The target is a bacterial NIPSNAP domain-containing protein.

Target sequence: MGSQFFLVHHYVKPGMAGQWWQKTGELMSDQSAMGKYVQDCMNLGFYNHSFMPVAQEGPMFCVWEAKEGISEADFQDFIDGPMGPNWGMSALNNNISKINLELTGGQAPYERKL

Starting nanobody, numbered sequentially like the target: QVQLQESGGGLVQAGGSLRLSCAASGNNSRIYLMGWYRQAPGKERELVAGIYRSGYAVYADSVKGRFTISRDNAKNTVYLQMNSLKPEDTAVYYCAVMAHSLENRGLSYQYWGQGTQVTVSS

Structure prediction before any mutation:
């Protein structure tokens, strides 16, 4: 048993793309702020492995890791909440799917960080 | 809006125990995480422990095995039992909750208590 993985489909809500991308760019360009964000998420039981934007308003795909024992509902609350990638502005619709590792023979999609 | 009332801080000798309490009030939010952060002088505020609606608890590495977080759903109250206290645990401890707004769908917030001083003398 080990940590869990979630695929997240993000779509940017109408009218929010400018603000969301500006905030995202500010965070990504600030190594100290990004490092703090990563550590804060890990302390809460979560780690982002990838960010794959297809279009400016979506779809955008992430893979998140969650500590063993955290429920799918807890992850939904996190990803929609103030520490999730909304950056506190209710900018994204976040559709989550738990990755079923039985279908990959137990092979995790990334090296576990939690 | 969520309002938080903390209690239980104080002065204790190293090796001692304290229990912090935090009561949350307000009906316009759905609280999904309750917990404690602390801030020592000259340092950034850090997570100490948190507990999800599911009952799953997270702890900072520095307090694992010494601190226990729990919640009383009937009183909407979170508790932090702090045992084997060390001088390094000296800080202002802040109750914190994360909640989704029931009035404004999609908005969510982190709310903070006023803070309570915990001082551990050597």
């Amino acid at each position: 048993m080990g940590s869990q993985f979630f695929l997240v489909h993000h779509y940017v809500k109408p009218g929010m793309a400018g603000q969301w991308w500006q905030k995202t760019g500010e965070l990504m360009s600030d190594q100290s702020a990004m490092g703090k964000y990563v550590q804060d998420c890990m302390n809460l039981g979560f780690y982002n492995h990838s960010f794959m934007p297809v279009a400016q308003e979506g779809p955008m795909f992430c893979v998140w890791e969650a500590k063993e024992g955290i429920s799918e509902a807890d992850f939904q609350d996190f990803i929609d909440g103030p520490m999730g990638p909304n950056w506190g502005m209710s900018a994204l619709n976040n559709n989550i799917s738990k990755i079923n590792l039985e279908l990959t023979g137990g092979q995790a999609p990334y090296e576990r960080k939690l | 809006q969520v309002q938080l009332q903390e209690s239980g801080g104080g002065l204790v000798q190293a090796g001692g125990s304290l229990r912090l309490s935090c009561a949350a009030s307000g009906n316009n939010s759905r609280i999904y995480l309750m917990g404690w952060y602390r801030q020592a002088p000259g340092k950034e505020r850090e997570l100490v422990a948190g507990i999800y609606r599911s009952g799953y608890a997270v702890y900072a590495d520095s307090v694992k095995g010494r601190f226990t977080i729990s919640r009383d759903n009937a009183k909407n109250t979170v508790y932090l039992q702090m045992n084997s206290l060390k001088p390094e645990d000296t800080a202002v401890y802040y109750c914190a909750v994360m909640a989704h707004s029931l009035e404004n769908r999609g908005l969510s917030y982190q709310y903070w208590g006023q803070g309570t001083q915990v001082t551990v003398s050597s």

All structures and binding effects here were computed, not measured, and may be mistaken.

## Variant 1: Q110W

With Q110W in CDR3, predicted binding was much weaker than for the starting design. The binder's Gln110 had only grazed the target's Pro82, whereas tryptophan packed against both Pro82 and Met83. However, the binder's His100 lost its packing and both hydrogen bonds with target Asp77. The bulky ring may have gained its contact at the expense of a more valuable one, and it was not kept.

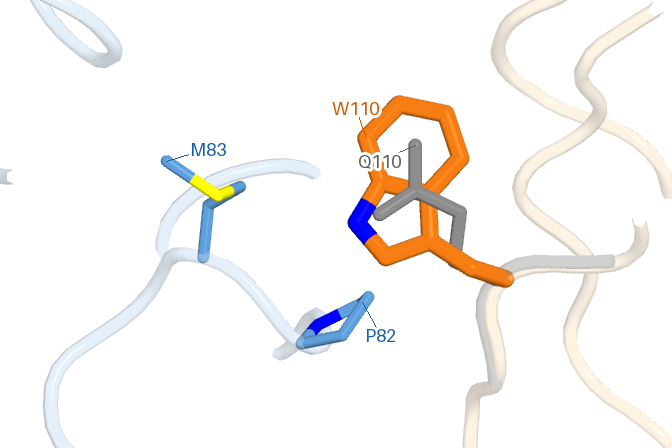
Q110W beside target Pro82 and Met83, with the old side chain in gray, the new one in orange and target residues in blue. Dashes in these pictures mark polar contacts in a single prediction; the description keeps to bonds found in a majority of the models.

## Variant 2: Y52R

Y52R, in CDR2, was expected to hurt binding badly. The binder's Tyr52 had hydrogen-bonded to the backbone of target Leu44 and packed against Phe46 and Asp74. With arginine, the complex could not be modelled reliably. A flexible, charged chain is probably a poor substitute for a ring in this partly hydrophobic spot, even with an aspartate nearby.

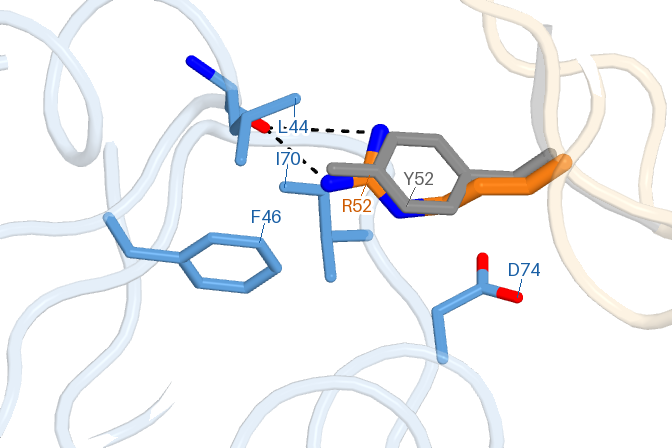
Y52R with target Leu44, Phe46, Ile70 and Asp74.

## Variant 3: Y32F

The CDR1 edit Y32F came out ahead in the prediction. The binder's Tyr32 had rested against target Asp77 and Pro82, and phenylalanine kept both contacts while adding Gly81. The tyrosine hydroxyl had made no hydrogen bond to the target, so removing it plausibly let the ring sit closer to the loop without burying a polar group. This variant became the best design so far, and Phe32 was carried forward.

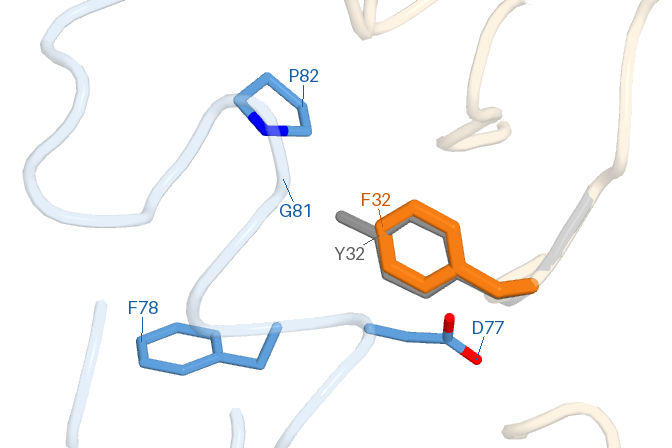
Y32F with target Asp77, Phe78, Gly81 and Pro82.

## Variant 4: Y52H/Q110R

Computed binding went down sharply with Y52H/Q110R. Histidine reproduced the contacts of Tyr52 with target Leu44, Phe46 and Asp74, and the binder's Arg110 packed on Met83. Elsewhere, binder residues Leu33, Arg53 and Ser54 gained contacts with Leu44, Asp77 and Asp74, respectively.

Against these gains, the binder's Phe32 came away from Gly81 and Pro82, and His100 lost its hydrogen bond to the Asp77 backbone. Those losses may have mattered more, though neither edit can be singled out as their cause.

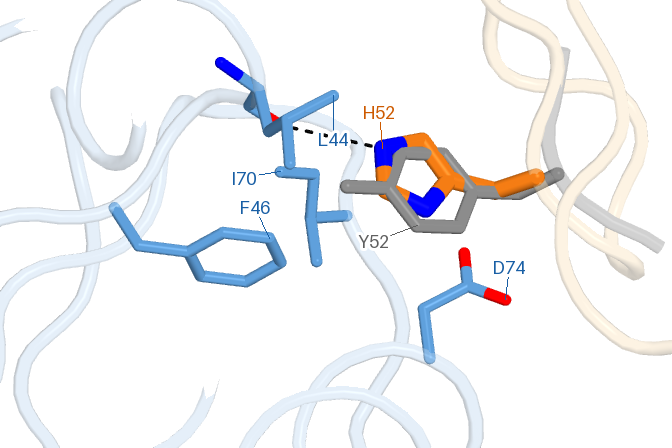
Y52H with target Leu44, Phe46, Ile70 and Asp74.

## Variant 5: F32W/R105Y

F32W/R105Y was expected to reduce affinity substantially. Tryptophan at binder position 32 still touched target Asp77 but traded Gly81 and Pro82 for Phe78. In CDR3, Arg105 had only brushed target Ser90, and tyrosine found no stable contact. The binder's His100 and Ser108 also lost their hydrogen bonds to the backbone of Asp77 and Asp80. An oversized ring at 32 could explain this, but the tyrosine may have contributed.

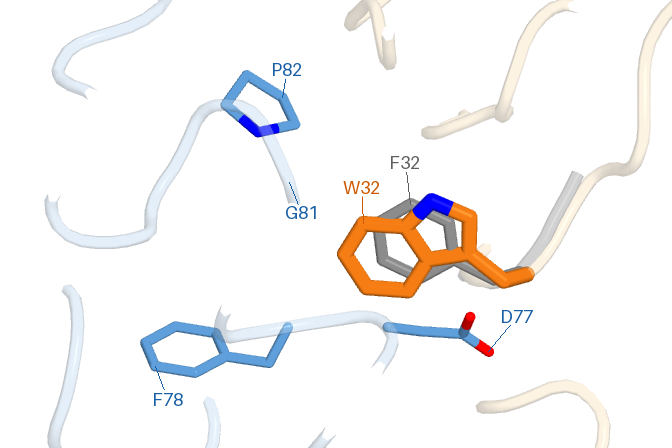
F32W with target Asp77, Phe78, Gly81 and Pro82.

## Variant 6: Q110N

Q110N left predicted binding essentially unchanged. The shorter amide packed against target Pro82, which the binder's glutamine had hardly reached. Unlike tryptophan, asparagine was accommodated without costing His100 its bonds, but the added contact brought no evident benefit and Gln110 stayed.

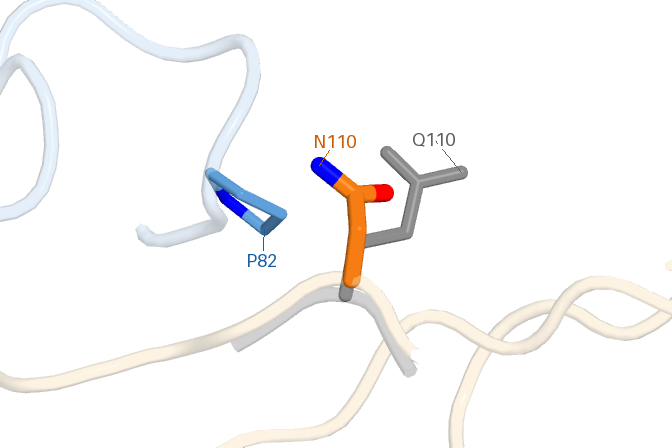
Q110N next to target Pro82.

## Variant 7: Y52K/S108W

The pair Y52K/S108W fell far behind the best design so far in the prediction. It removed the binder's Tyr52 ring from target Phe46 and Asp74, and replaced Ser108 in CDR3, which had hydrogen-bonded to the Asp80 backbone and packed on Gly81. No dependable binding arrangement emerged. Lysine may share arginine's drawbacks at 52, and tryptophan may be too large to lie so near the target's backbone, but the two effects could not be separated.

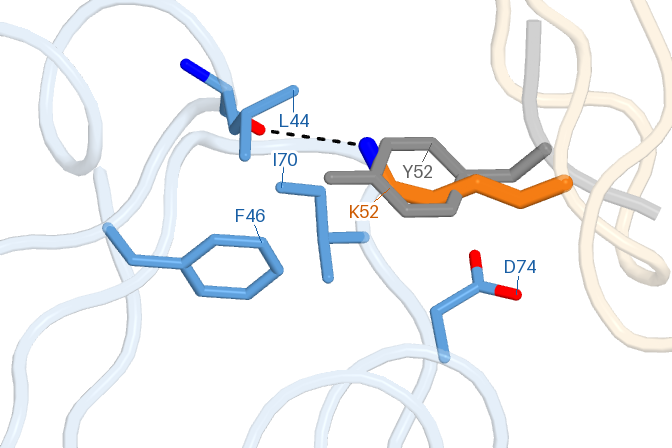
Y52K with target Leu44, Phe46, Ile70 and Asp74.

## Variant 8: F32M/Y52R

Predicted binding was far weaker with F32M/Y52R. Both binder rings gave way to flexible chains, one from the target's Asp77, Gly81 and Pro82 patch and the other from the Leu44, Phe46 and Asp74 patch. The binder's placement became uncertain. Since Y52R alone had done the same to the starting design, this variant said little about methionine at 32.

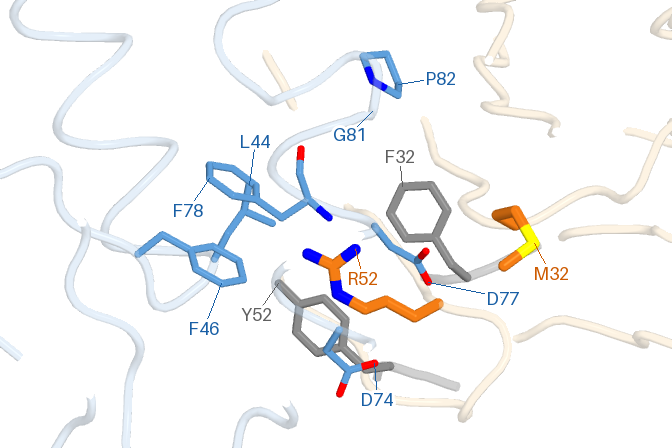
F32M/Y52R with target Leu44, Phe46, Asp74, Asp77, Phe78, Gly81 and Pro82.

## Variant 9: Q110E

Q110E made no appreciable difference to computed binding. Like asparagine, glutamate turned the binder's glancing contact with target Pro82 into packing. A negative charge thus appeared acceptable here, suggesting that modest size mattered more than the particular polar group. The edit was not adopted.

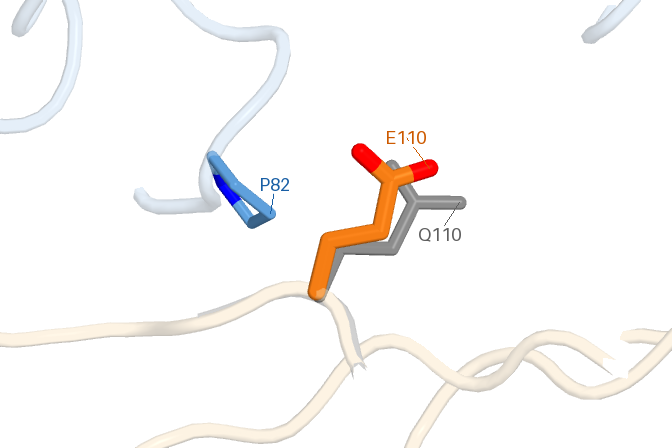
Q110E next to target Pro82.

## Variant 10: M98I

M98I, in CDR3, was expected to hurt binding severely. The binder's Met98 had packed against target Pro82 and Met83, and with isoleucine the prediction no longer settled on a credible complex. Both side chains are hydrophobic, so shape is the likely difference. Methionine is long and pliable, while isoleucine branches near the backbone and may either fall short or crowd its neighbours.

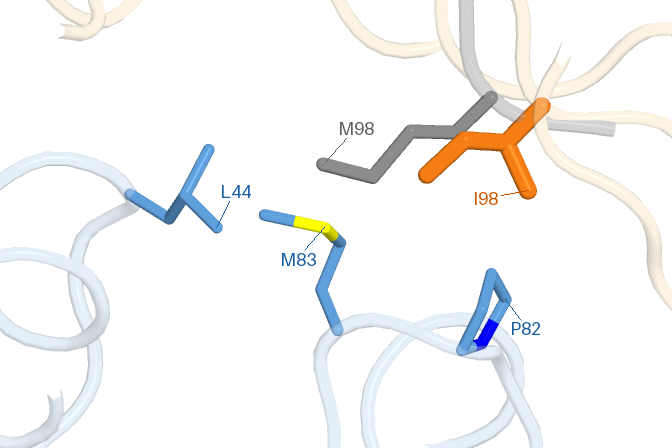
M98I with target Leu44, Pro82 and Met83.

## Variant 11: Y52I/G106A

With Y52I/G106A, computed binding dropped steeply. Isoleucine kept binder position 52 hydrophobic but had neither the ring nor the polar group that tyrosine presented to target Leu44, Phe46 and Asp74. In the best design so far, Gly106 of CDR3 lay only loosely against target Lys13 and Ser90, though alanine could have restricted the loop's shape. The modelled complex was too uncertain to show which edit did the damage.

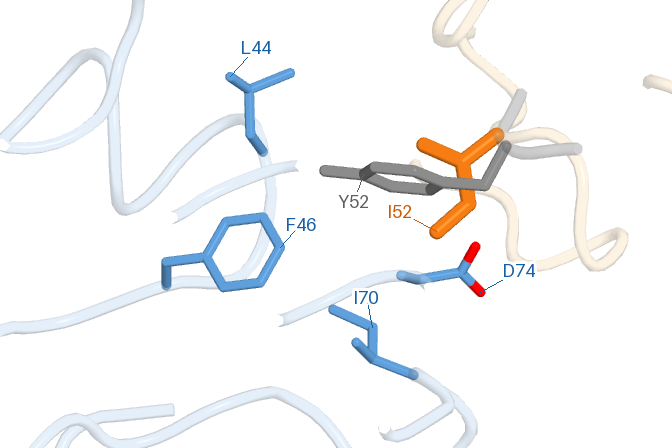
Y52I with target Leu44, Phe46, Ile70 and Asp74.

## Variant 12: F32T

F32T came out well behind in the prediction. Threonine retained the contact with target Asp77 but did not reach Gly81 or Pro82. The binder's Ser108 picked up Pro82, yet His100 lost its packing and both hydrogen bonds with Asp77. This single edit suggested that the Phe32 ring both covers the target loop and helps keep His100 in place.

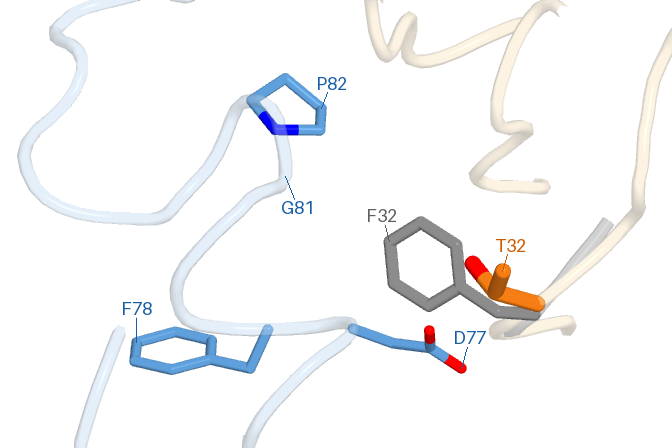
F32T with target Asp77, Phe78, Gly81 and Pro82.

## Variant 13: Y56V

After Y56V in CDR2, predicted binding was about the same. Valine gave up the hydrogen bond from the binder's Tyr56 to the backbone of target Glu68 but still packed on Gly69 and Ile70. Meanwhile, the binder's Tyr52 gained packing on Ile70, and the Ala57 backbone formed a hydrogen bond to target Lys67. These additions may have offset the loss. Tyr56 remained in the best design so far.

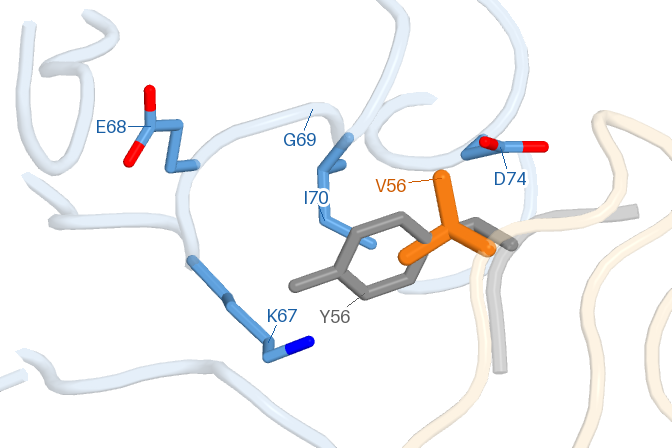
Y56V with target Lys67, Glu68, Gly69, Ile70 and Asp74.

## Variant 14: R30G

The CDR1 edit R30G was expected neither to help nor to hurt much. Glycine lost the salt bridge that the binder's Arg30 had made with target Asp77, but Arg105 formed one in its place. The binder's Leu47 also gained packing on Leu44, and Asn104 a hydrogen bond to Ser90. Arg30 therefore looked dispensable, perhaps because another arginine could take over, although it was retained.

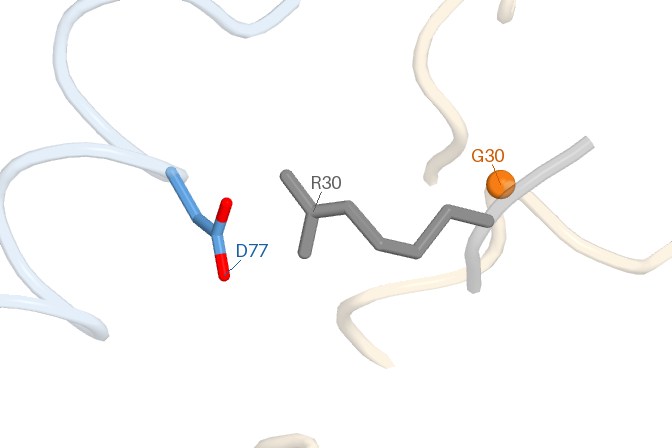
R30G near target Asp77.

## Variant 15: S108N

S108N was expected to reduce affinity greatly. The binder's serine had sat against target Gly81 while hydrogen-bonding to the Asp80 backbone, and asparagine yielded no trustworthy model of the complex. Asparagine can also form hydrogen bonds, so polarity alone did not seem to be enough. As with the earlier tryptophan, there may simply have been too little room.

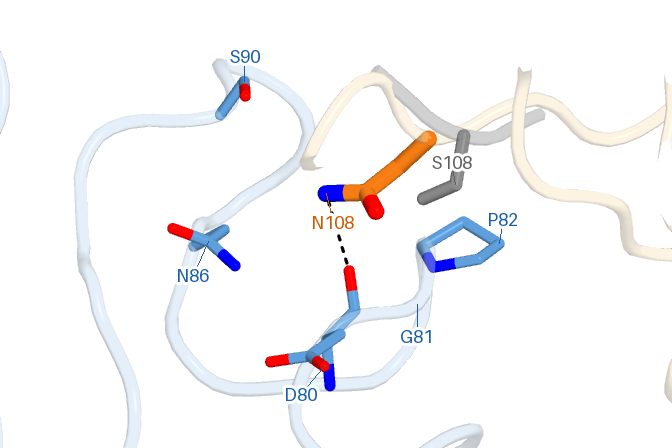
S108N with target Asp80, Gly81, Pro82, Asn86 and Ser90.

## Variant 16: S108F/Y109F

Computed binding went down heavily with the adjacent CDR3 edits S108F/Y109F. Phenylalanine at 108 could not supply serine's side-chain hydrogen bonding near target Asp80, while the binder's Tyr109 had made only slight contact with Pro82. The binding arrangement was again unresolved. Crowding at 108 would fit all the replacements tried there, although Y109F was never tested alone.

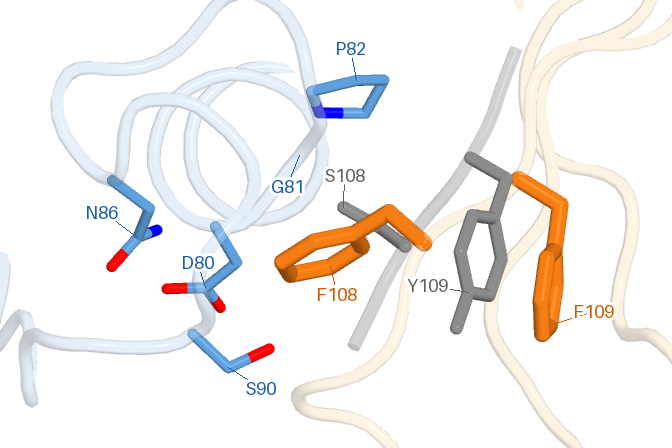
S108F/Y109F with target Asp80, Gly81, Pro82, Asn86 and Ser90.

## Variant 17: R30Y/Y56L

For R30Y/Y56L, predicted binding was much weaker. Tyrosine at binder position 30 only skimmed target Asp77, where arginine had formed a salt bridge. Leucine at 56 kept the packing on Gly69 and Ile70 but lost the bond to the Glu68 backbone, and the binder shifted on the target. Each of these interactions had been given up separately without a predicted penalty. Losing both, or the shapes of the new side chains, may have mattered, but the contacts did not settle the question.

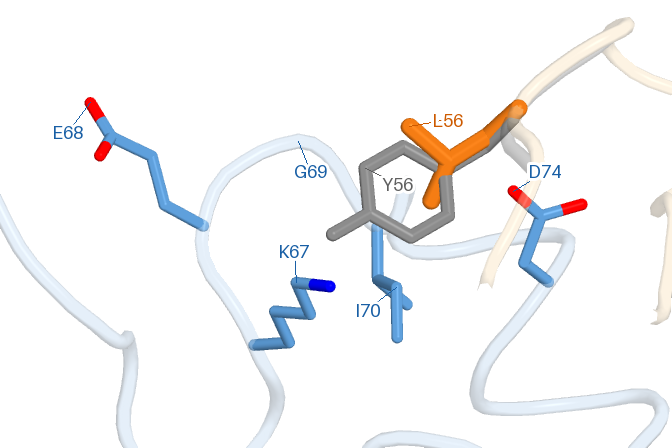
Y56L with target Lys67, Glu68, Gly69, Ile70 and Asp74.

## Variant 18: L33F/R105P

L33F/R105P was expected to enhance affinity. In CDR1, the binder's Leu33 had scarcely reached target Leu44, whereas phenylalanine packed against it, and Met98 gained contact with Leu44 too. Pro105, like the arginine before it, only brushed target Ser90. Fuller hydrophobic packing around Leu44 is a plausible explanation, but proline may also have stiffened CDR3, and neither edit was tried alone. Both were kept.

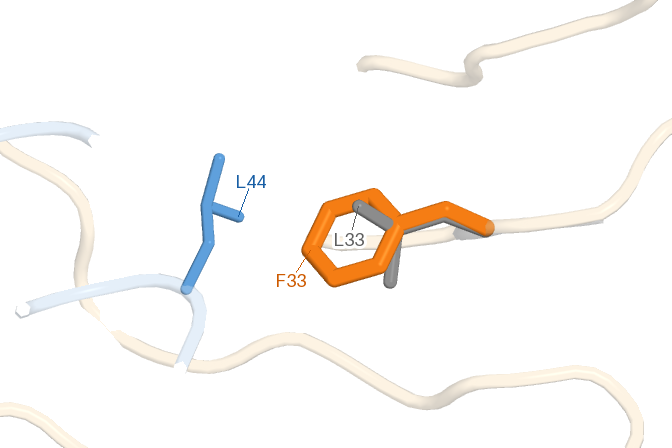
L33F next to target Leu44.

## The resulting design

The best design overall carried Y32F/L33F/R105P. Its predicted binding was far stronger than that of the starting nanobody, and its interface was modelled with confidence.

Final sequence: QVQLQESGGGLVQAGGSLRLSCAASGNNSRIFFMGWYRQAPGKERELVAGIYRSGYAVYADSVKGRFTISRDNAKNTVYLQMNSLKPEDTAVYYCAVMAHSLENPGLSYQYWGQGTQVTVSS

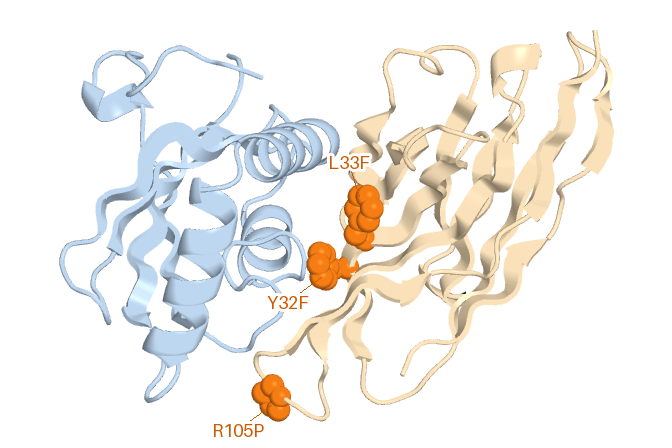
The final complex, with the target in pale blue, the binder in pale orange and the side chains that differ from the start as orange spheres.

## What this target wants

The predictions favored hydrophobic cover over the target's Gly81, Pro82 and Met83 loop and its helical Leu44. On the binder, that meant phenylalanine at 32, preferred to tyrosine and strongly to threonine, and methionine rather than isoleucine at 98. Phe33 added packing on Leu44, though its predicted benefit was seen only together with Pro105. Tyr52 spanned target Leu44, Phe46 and Asp74, and every variant that replaced it fared much worse, although only arginine was tested alone.

They also favored preserving the hydrogen bonds to the target's acidic helical residues: Ser54 to Asp74, His100 to Asp77 and Ser108 to the Asp80 backbone. Position 108 appeared to need a very small polar side chain. His100 was never edited, but each variant reported to lose its bond to the Asp77 backbone fell far behind in the prediction, even when it gained other contacts.

The binder's periphery allowed more freedom, with Gly30, Val56, Asn110 and Glu110 each tolerated individually. The predictions argued against tryptophan at 110, enlarging Ser108, changing 30 and 56 together to tyrosine and leucine, and adding contacts at the cost of those made by Phe32 and His100.